# Mutational analysis of a nanobody designed against Psychrilyobacter RaiA

The nanobody covers a mostly helical surface of the ribosome-associated translation inhibitor RaiA from Psychrilyobacter, together with neighbouring loops and strands. This surface mixes aromatic and aliphatic side chains with charged ones. All structures and binding effects described here are computed estimates, and confirming them would take experiments.

Target sequence: MRTIIRGRHLEVTEGIRNYAEKRFGKLETYFNNIDETEVVLKYEDKKVYGVEVIVNTKGNKYIAKTKGGELYAEIDRAKEKIKGVLTKEKKKIIDGKREEKIENE

Starting nanobody sequence: QVQLVESGGGLVQAGASLRLSCAASGSISNGAFSMFGWYRQAPGKQRELVAAIVTATGDTNYADSVKGRFTISRDRAKNMVYLQMNSLKPEDTAVYYCNFQAVIGRRAEQSWGQGTQVTVSS

Predicted structure:
């Protein structure tokens, strides 16, 4: 799995990048077969920050978006939101096949 | 502007402990995201993050190579940031830098200390 942190109209330092990578580098715990996770950190204007998370798997793409006044809070909220999306999708796959198990890591 | 001065470096044998200190002074702005951090740079290598602490929440982050051995902490009253380094290894040898950064608008303001040498002999 590859995690890519990008800035859009926002300077992203190594410290900010590492903060985001720690949050999103563990998504494999919740969902198998992730090829890439892309996280875009944005400055929207007037002290509003946005976070967009795009998780690519071999068959699907999952997206979560947040925005607000505190970048660290929006990173954390986006992680929880994408975690919820992936967890729900994992349950659908398990219910549909019964032979595939949830991998807890 | 934030000014940072490190101290506490030195030469020690593997397995020893050191505590690095960083005195912060000047105008500290929290912005939308701010943190203090310790970075290190070994000869011929790129500077890497060792540990960081988010000013608003106290959340910490560590490089995998130092987890369980190093602890970052902050004394808000004294404007001090510490790095407690236990079980030191020769690969921890580097110049250690204190860093402060804050996101203000679209920019990240950063301040760096001058660095303190840590040398770990086998």
């Amino acid at each position: 799995m590859r995690t890519i942190i990008r800035g859009r109209h926002l300077e992203v330092t190594e410290g900010i990048r590492n903060y985001a990578e720690k949050r999103f580098g563990k998504l494999e715990t919740y969902f198998n077969n992730i090829d890439e996770t892309e996280v875009v950190l944005k400055y929207e204007d007037k002290k509003v920050y946005g976070v967009e998370v795009i998780v690519n798997t071999k068959g699907n793409k999952y997206i979560a978006k947040t925005k607000g006044g505190e970048l660290y809070a929006e990173i954390d909220r986006a992680k929880e939101k994408i975690k919820g999306v992936l967890t729900k999708e994992k349950k659908k796959i398990i219910d549909g096949k019964r032979e595939e198990k949830i991998e807890n890591e | 502007q934030v000014q940072l001065v490190e101290s506490g470096g030195g030469l020690v044998q593997a397995g020893a402990s050191l505590r690095l200190s960083c005195a912060a002074s000047g105008s500290i702005s929290n912005g939308a995201f701010s943190m203090f951090g310790w970075y290190r740079q070994a000869p011929g290598k790129q500077r890497e993050l060792v540990a960081a602490i988010v000013t608003a929440t106290g959340d910490t982050n560590y490089a995998d190579s130092v987890k369980g051995r190093f602890t970052i902490s902050r004394d808000r009253a004294k404007n001090m940031v510490y790095l407690q380094m236990n079980s030191l290894k020769p690969e921890d040898t580097a110049v250690y830098y204190c860093n402060f950064q804050a996101v203000i608008g679209r920019r990240a303001e950063q301040s760096w200390g001058q660095g303190t040498q840590v040398t770990v002999s086998s």

Numbering runs sequentially along each chain and follows no antibody scheme. Each variant is built on and compared with the parent sequence, meaning the best design up to that point.

## p.Val103Arg

According to the prediction, the p.Val103Arg variant binds the target far worse than the parent sequence. In the parent, Val103 of CDR3 rests against target Ile16 and Tyr49. Arginine yields no reliable model of the complex, so its contacts are unknown, but a long, charged side chain is plausibly a poor match for these nonpolar neighbours. Valine stays.

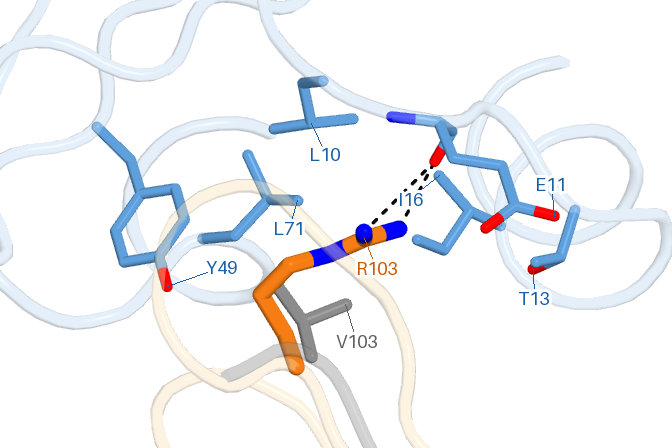
Close-up of p.Val103Arg near target Leu10, Ile16, Tyr49 and Leu71, with the old side chain in gray, the new one in orange and target residues in blue. Dashes in these pictures mark polar contacts in a single prediction; the discussion ignores those that don't recur across predictions.

## p.Val103Lys

If p.Val103Lys is engineered into the nanobody, the target is expected to find it a much looser partner. Again, the binder cannot be placed with confidence. Lysine is slimmer than arginine but also long and positive, which suggests that the site beside target Ile16 and Tyr49 resists burying a charge. The mutation is dropped.

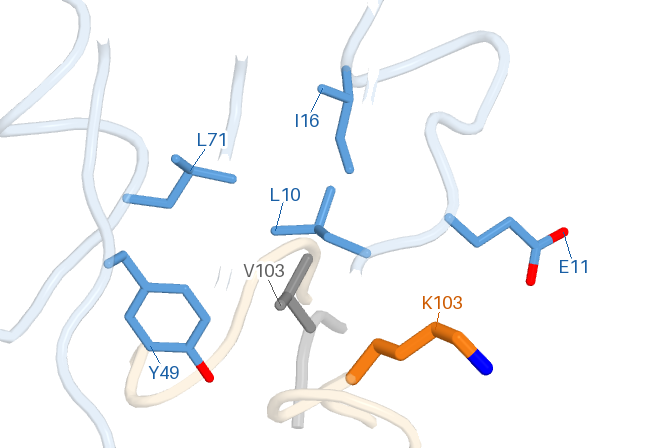
Close-up of p.Val103Lys with target Leu10, Ile16, Tyr49 and Leu71.

## p.Thr60Val/p.Ala108Ser

The computed binding call for p.Thr60Val/p.Ala108Ser is an improvement over the parent sequence. Position 60 in CDR2 makes no consistent target contact as either threonine or valine. In CDR3, Ser108 keeps the backbone hydrogen bond that alanine makes to target Glu11 but no longer packs against that residue. These contacts do not explain the gain, and this variant alone cannot assign it to either mutation. Both enter the parent sequence.

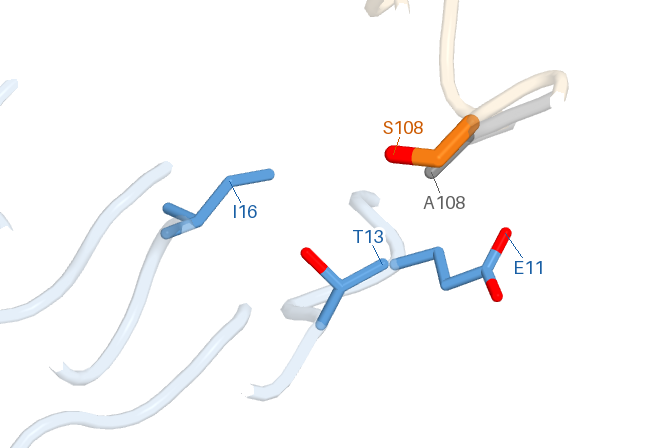
Close-up of p.Ala108Ser with target Glu11, Thr13 and Ile16.

## p.Val54Gln/p.Gly105Ile

The p.Val54Gln/p.Gly105Ile variant is predicted to bind far worse than the parent sequence. In the parent, Val54 of CDR2 lies against target Tyr19, and Gly105 of CDR3 makes a backbone hydrogen bond to target Tyr49. No dependable binding pose emerges for the variant. Glutamine brings a polar amide to a nonpolar contact, while branched isoleucine restricts a backbone that glycine leaves flexible. Either could be responsible, and neither is kept.

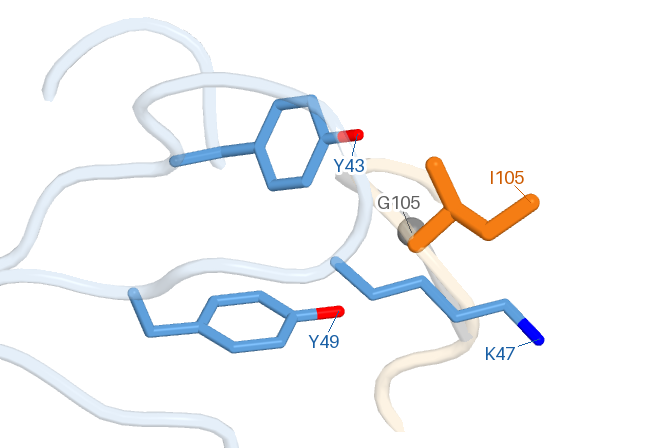
Close-up of p.Gly105Ile with target Tyr43, Lys47 and Tyr49.

## p.Ala32Tyr

With p.Ala32Tyr, the nanobody is modelled as a much looser partner for the target. Ala32 in CDR1 sits against target Tyr49, and its main chain hydrogen-bonds to that of target Leu71. The tyrosine variant gives no trustworthy pose. Such a close main-chain approach probably leaves room for a methyl group but not an aromatic ring. Alanine is retained.

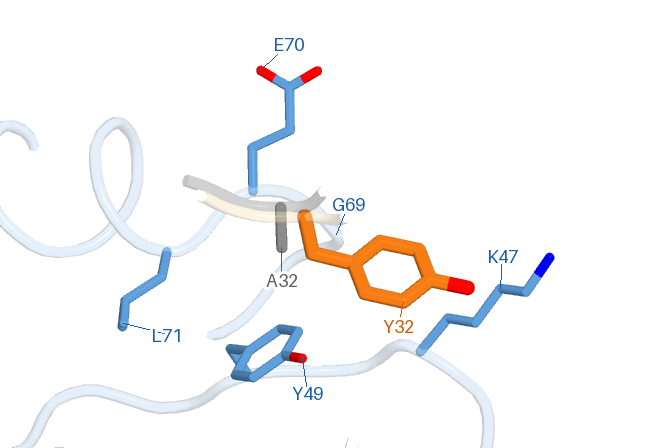
Close-up of p.Ala32Tyr with target Lys47, Tyr49, Glu70 and Leu71.

## p.Gly105Ser

For p.Gly105Ser, the computed call is weakened binding relative to the parent sequence. Serine preserves the backbone hydrogen bond to target Tyr49 and adds packing against target Tyr43. Since the extra contact brings no benefit, the loop may depend on a conformation or close fit that glycine allows most easily. Gly105 remains.

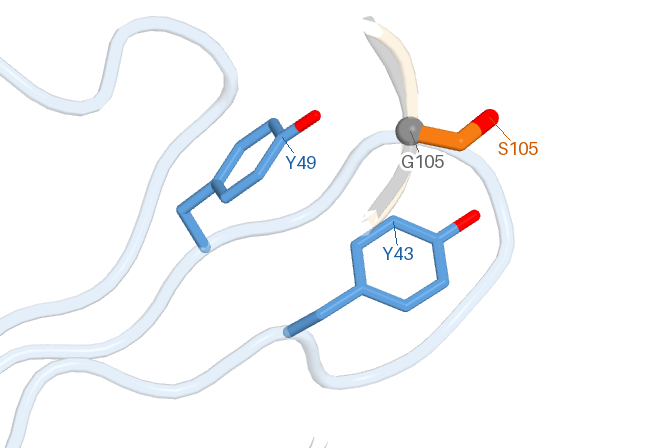
Close-up of p.Gly105Ser with target Tyr43 and Tyr49.

## p.Arg107Ile

According to the prediction, p.Arg107Ile binds worse than the parent sequence. This CDR3 position only grazes target Glu11 with either side chain, and elsewhere binder Asn61 gains a hydrogen bond to target Arg23. The contacts do not account for the decline, although removing a positive charge near a glutamate could contribute. Arginine is kept.

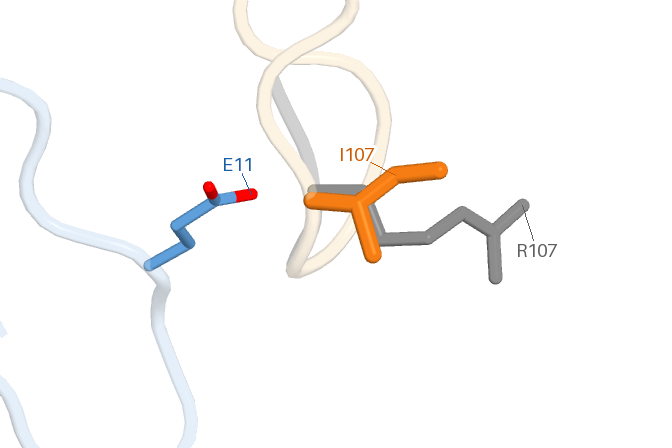
Close-up of p.Arg107Ile with target Glu11.

## p.Val103Leu

Introducing p.Val103Leu is expected to give the target a tighter partner. Valine contacts target Ile16 and Tyr49, whereas leucine keeps Tyr49 and trades Ile16 for Leu10 and Leu71. Leucine reaches further without adding charge, so it probably fills this hydrophobic site better, consistent with the lysine and arginine results.

The wider interface also shifts. Binder Phe33 gains target Gly15 and loses Leu71, while binder Asp59 adds packing on target Tyr19 and a salt bridge with Lys22. Framework Leu49 of the binder loses its contacts with target Glu14 and Asn18. Leu103 joins the parent sequence.

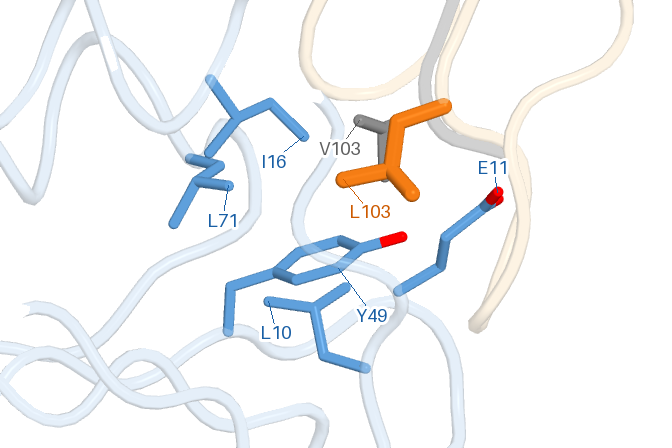
Close-up of p.Val103Leu with target Leu10, Ile16, Tyr49 and Leu71.

## p.Ser108Ala

The computed call for the reversion p.Ser108Ala is weaker binding than the parent sequence. The backbone hydrogen bond to target Glu11 persists, and binder Gln101 gains a hydrogen bond and packing with target Thr13. Because position 108 changes alone, the result supports a contribution from serine in the earlier double mutation, although the contacts do not reveal why. Ser108 stays.

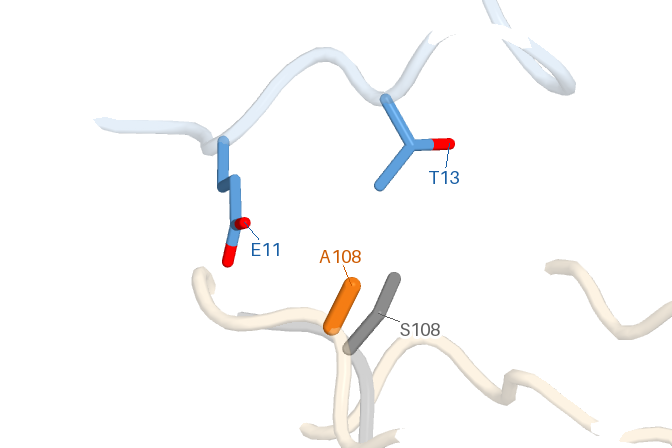
Close-up of p.Ser108Ala with target Glu11 and Thr13.

## p.Ala32His/p.Gly105Trp

The prediction has p.Ala32His/p.Gly105Trp binding far worse than the parent sequence. His32 only brushes target Tyr49 and lacks alanine's main-chain hydrogen bond to target Leu71. Trp105 keeps the backbone bond to target Tyr49 and adds packing on Tyr43 and Lys47. Elsewhere, binder Gln101 gains a hydrogen bond to target Thr13, but binder Phe33, Asn61 and Arg106 lose contact with target Gly15, Asn18 and His9, respectively.

Placing rings at both small positions seems to unseat the binder, though their separate effects are unresolved. Neither mutation is carried forward.

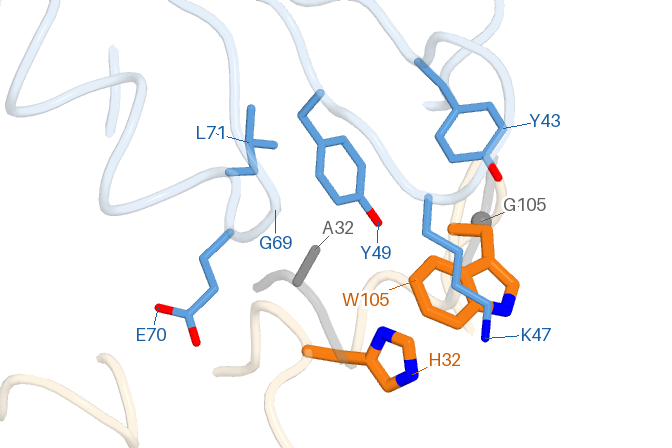
Close-up of p.Ala32His/p.Gly105Trp with target Tyr43, Lys47, Tyr49 and Leu71.

## p.Ala32Tyr/p.Asp59Gln

A nanobody carrying p.Ala32Tyr/p.Asp59Gln is expected to be a much looser partner. Tyr32 packs against target Lys47 and Tyr49 but forfeits the main-chain bond to Leu71. In CDR2, Gln59 hydrogen-bonds to target Tyr19, replacing aspartate's packing there and its salt bridges with Lys22 and Arg23. Binder Phe33 loses target Gly15 and Tyr19, and binder Met35 loses Gly15. New contacts from binder Leu49 to target Asn18, and from binder Asn61 and Tyr62 to target Lys22, appear not to compensate.

Tyr32 alone is already strongly unfavorable in an earlier parent, so the cost of removing the charge at position 59 is uncertain. Both mutations are dropped.

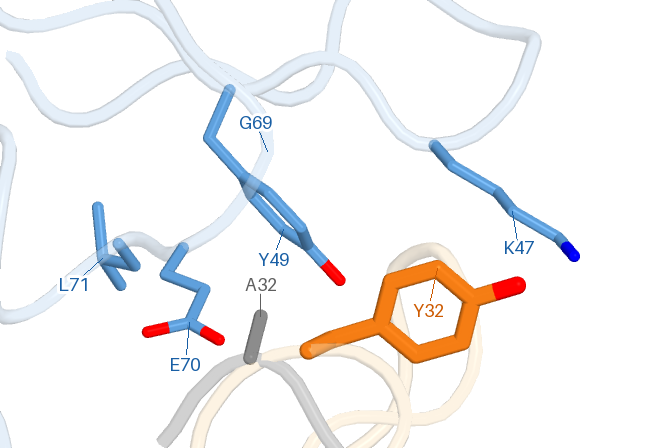
Close-up of p.Ala32Tyr with target Lys47, Tyr49, Glu70 and Leu71.

## p.Arg106Ser

For p.Arg106Ser, the computed call is essentially unchanged binding. Arg106 in CDR3 packs against target His9 and Tyr43 and pairs its main chain with that of Glu11. Serine gives up only the His9 contact, suggesting that the long, charged side chain contributes little. With no clear gain, the parent sequence keeps arginine.

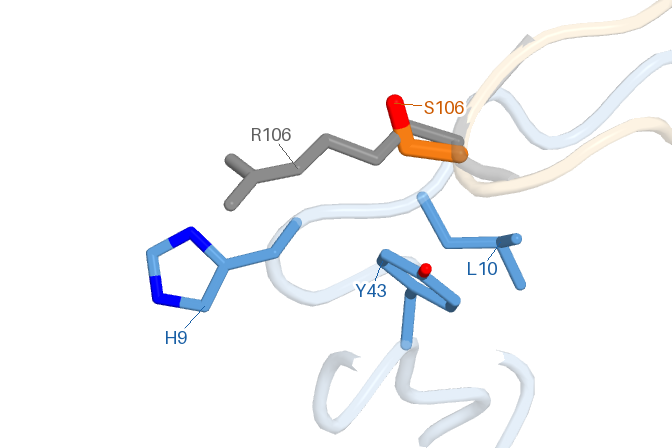
Close-up of p.Arg106Ser with target His9, Leu10 and Tyr43.

## p.Ser108Gln

According to the prediction, p.Ser108Gln binds worse than the parent sequence. Glutamine retains the backbone hydrogen bond to target Glu11 and adds packing on Glu11 and Thr13. Serine thus outperforms both a smaller nonpolar residue and a longer polar one, so a compact hydroxyl side chain may suit this position best. It is retained.

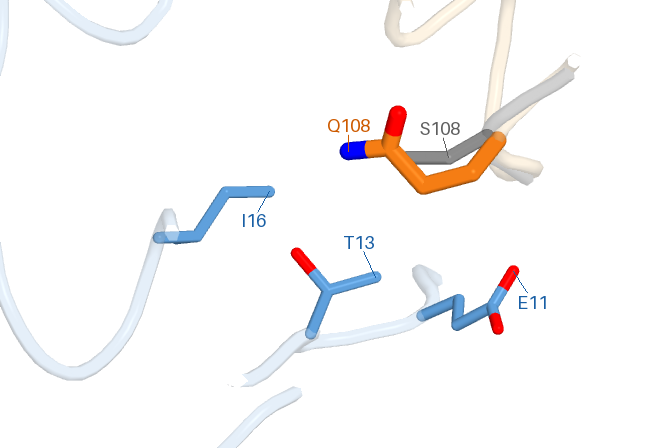
Close-up of p.Ser108Gln with target Glu11, Thr13 and Ile16.

## p.Val54Leu

If p.Val54Leu is introduced, the target is predicted to find the nanobody a tighter partner. Valine contacts only target Tyr19, while leucine reaches both Tyr19 and Tyr72, plausibly burying more of their aromatic surface. Binder Met35 gains contact with target Tyr19 as binder Asp59 loses it. Binder Leu49 also recovers its backbone hydrogen bond to target Glu14 and its packing on Asn18. Leu54 is adopted into the parent sequence.

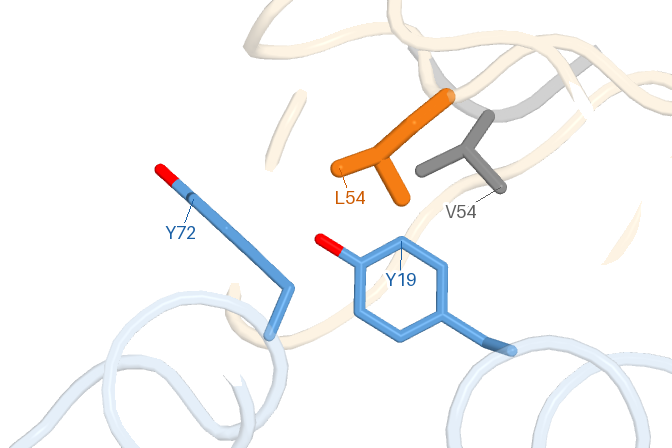
Close-up of p.Val54Leu with target Tyr19 and Tyr72.

## p.Met35Gln

The computed call for p.Met35Gln is binding about equal to that of the parent sequence. Met35 in CDR1 packs against target Gly15 and Tyr19, whereas glutamine makes only glancing contact with these residues and Ile16. Methionine's packing therefore appears dispensable when a polar side chain of similar length takes its place. The parent sequence is unchanged.

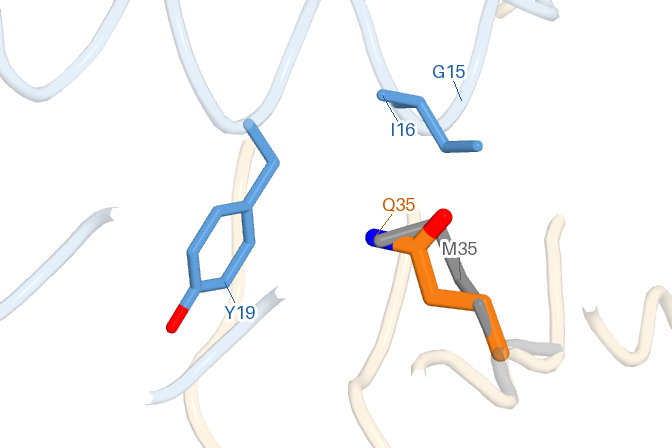
Close-up of p.Met35Gln with target Gly15, Ile16 and Tyr19.

## p.Met35Gln/p.Gln101Glu

The p.Met35Gln/p.Gln101Glu variant is predicted to bind much as the parent sequence does. Here Gln35 replaces methionine's packing with a hydrogen bond to the backbone of target Gly15. In CDR3, Glu101 reproduces glutamine's hydrogen bond and packing with target Thr13, as either group can accept a bond from a hydroxyl. Binder Asn61 gains a hydrogen bond to target Arg23. Target Lys22 exchanges a backbone bond from binder Val60 for one from Tyr62 and gains a salt bridge with binder Asp64. These changes bring no net advantage, and neither mutation is kept.

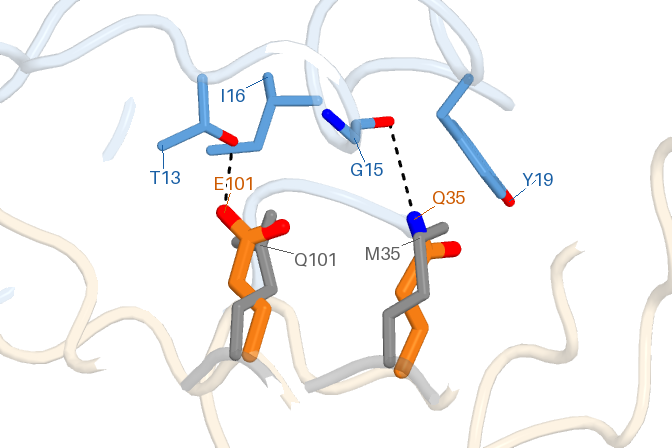
Close-up of p.Met35Gln/p.Gln101Glu with target Thr13, Gly15, Ile16 and Tyr19.

## Final design and the preferences of the target

The best design overall is p.Val54Leu/p.Thr60Val/p.Val103Leu/p.Ala108Ser. It is predicted to bind far better than the starting nanobody, with a confidently modelled interface.

Final nanobody sequence: QVQLVESGGGLVQAGASLRLSCAASGSISNGAFSMFGWYRQAPGKQRELVAAILTATGDVNYADSVKGRFTISRDRAKNMVYLQMNSLKPEDTAVYYCNFQALIGRRSEQSWGQGTQVTVSS

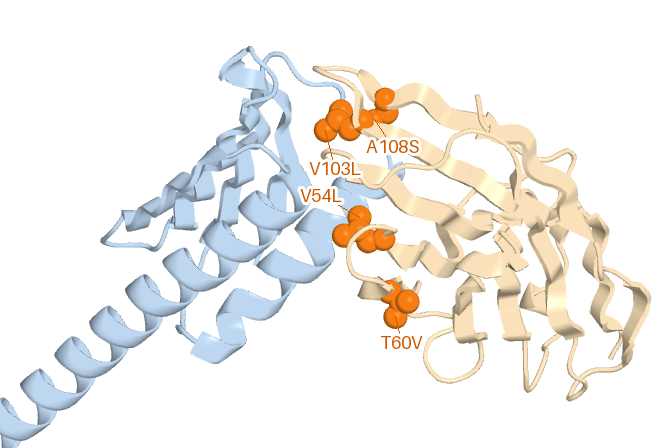
The whole final complex, with the target in pale blue, the binder in pale orange and side chains that differ from the start as orange spheres.

The predictions favor leucine over valine at two hydrophobic sites: binder position 103, against target Leu10, Tyr49 and Leu71, and binder position 54, against target Tyr19 and Tyr72. Binder Phe33 covers the adjoining target Gly15, Ile16, Tyr19 and Tyr72, and binder Asp59 pairs with target Lys22 and Arg23, although neither is tested in isolation.

Where the binder's backbone hydrogen-bonds to the target, the models mostly prefer small residues: Ala32 at target Leu71 and Tyr72, Gly105 at target Tyr49, and Ser108 at target Glu11. They also prefer arginine to isoleucine at binder position 107, while tolerating glutamine at 35, serine at 106 and, alongside Gln35, glutamate at 101. They argue against a positive charge at binder position 103, an aromatic ring at 32, and enlarging 105 or 108 simply to add contacts.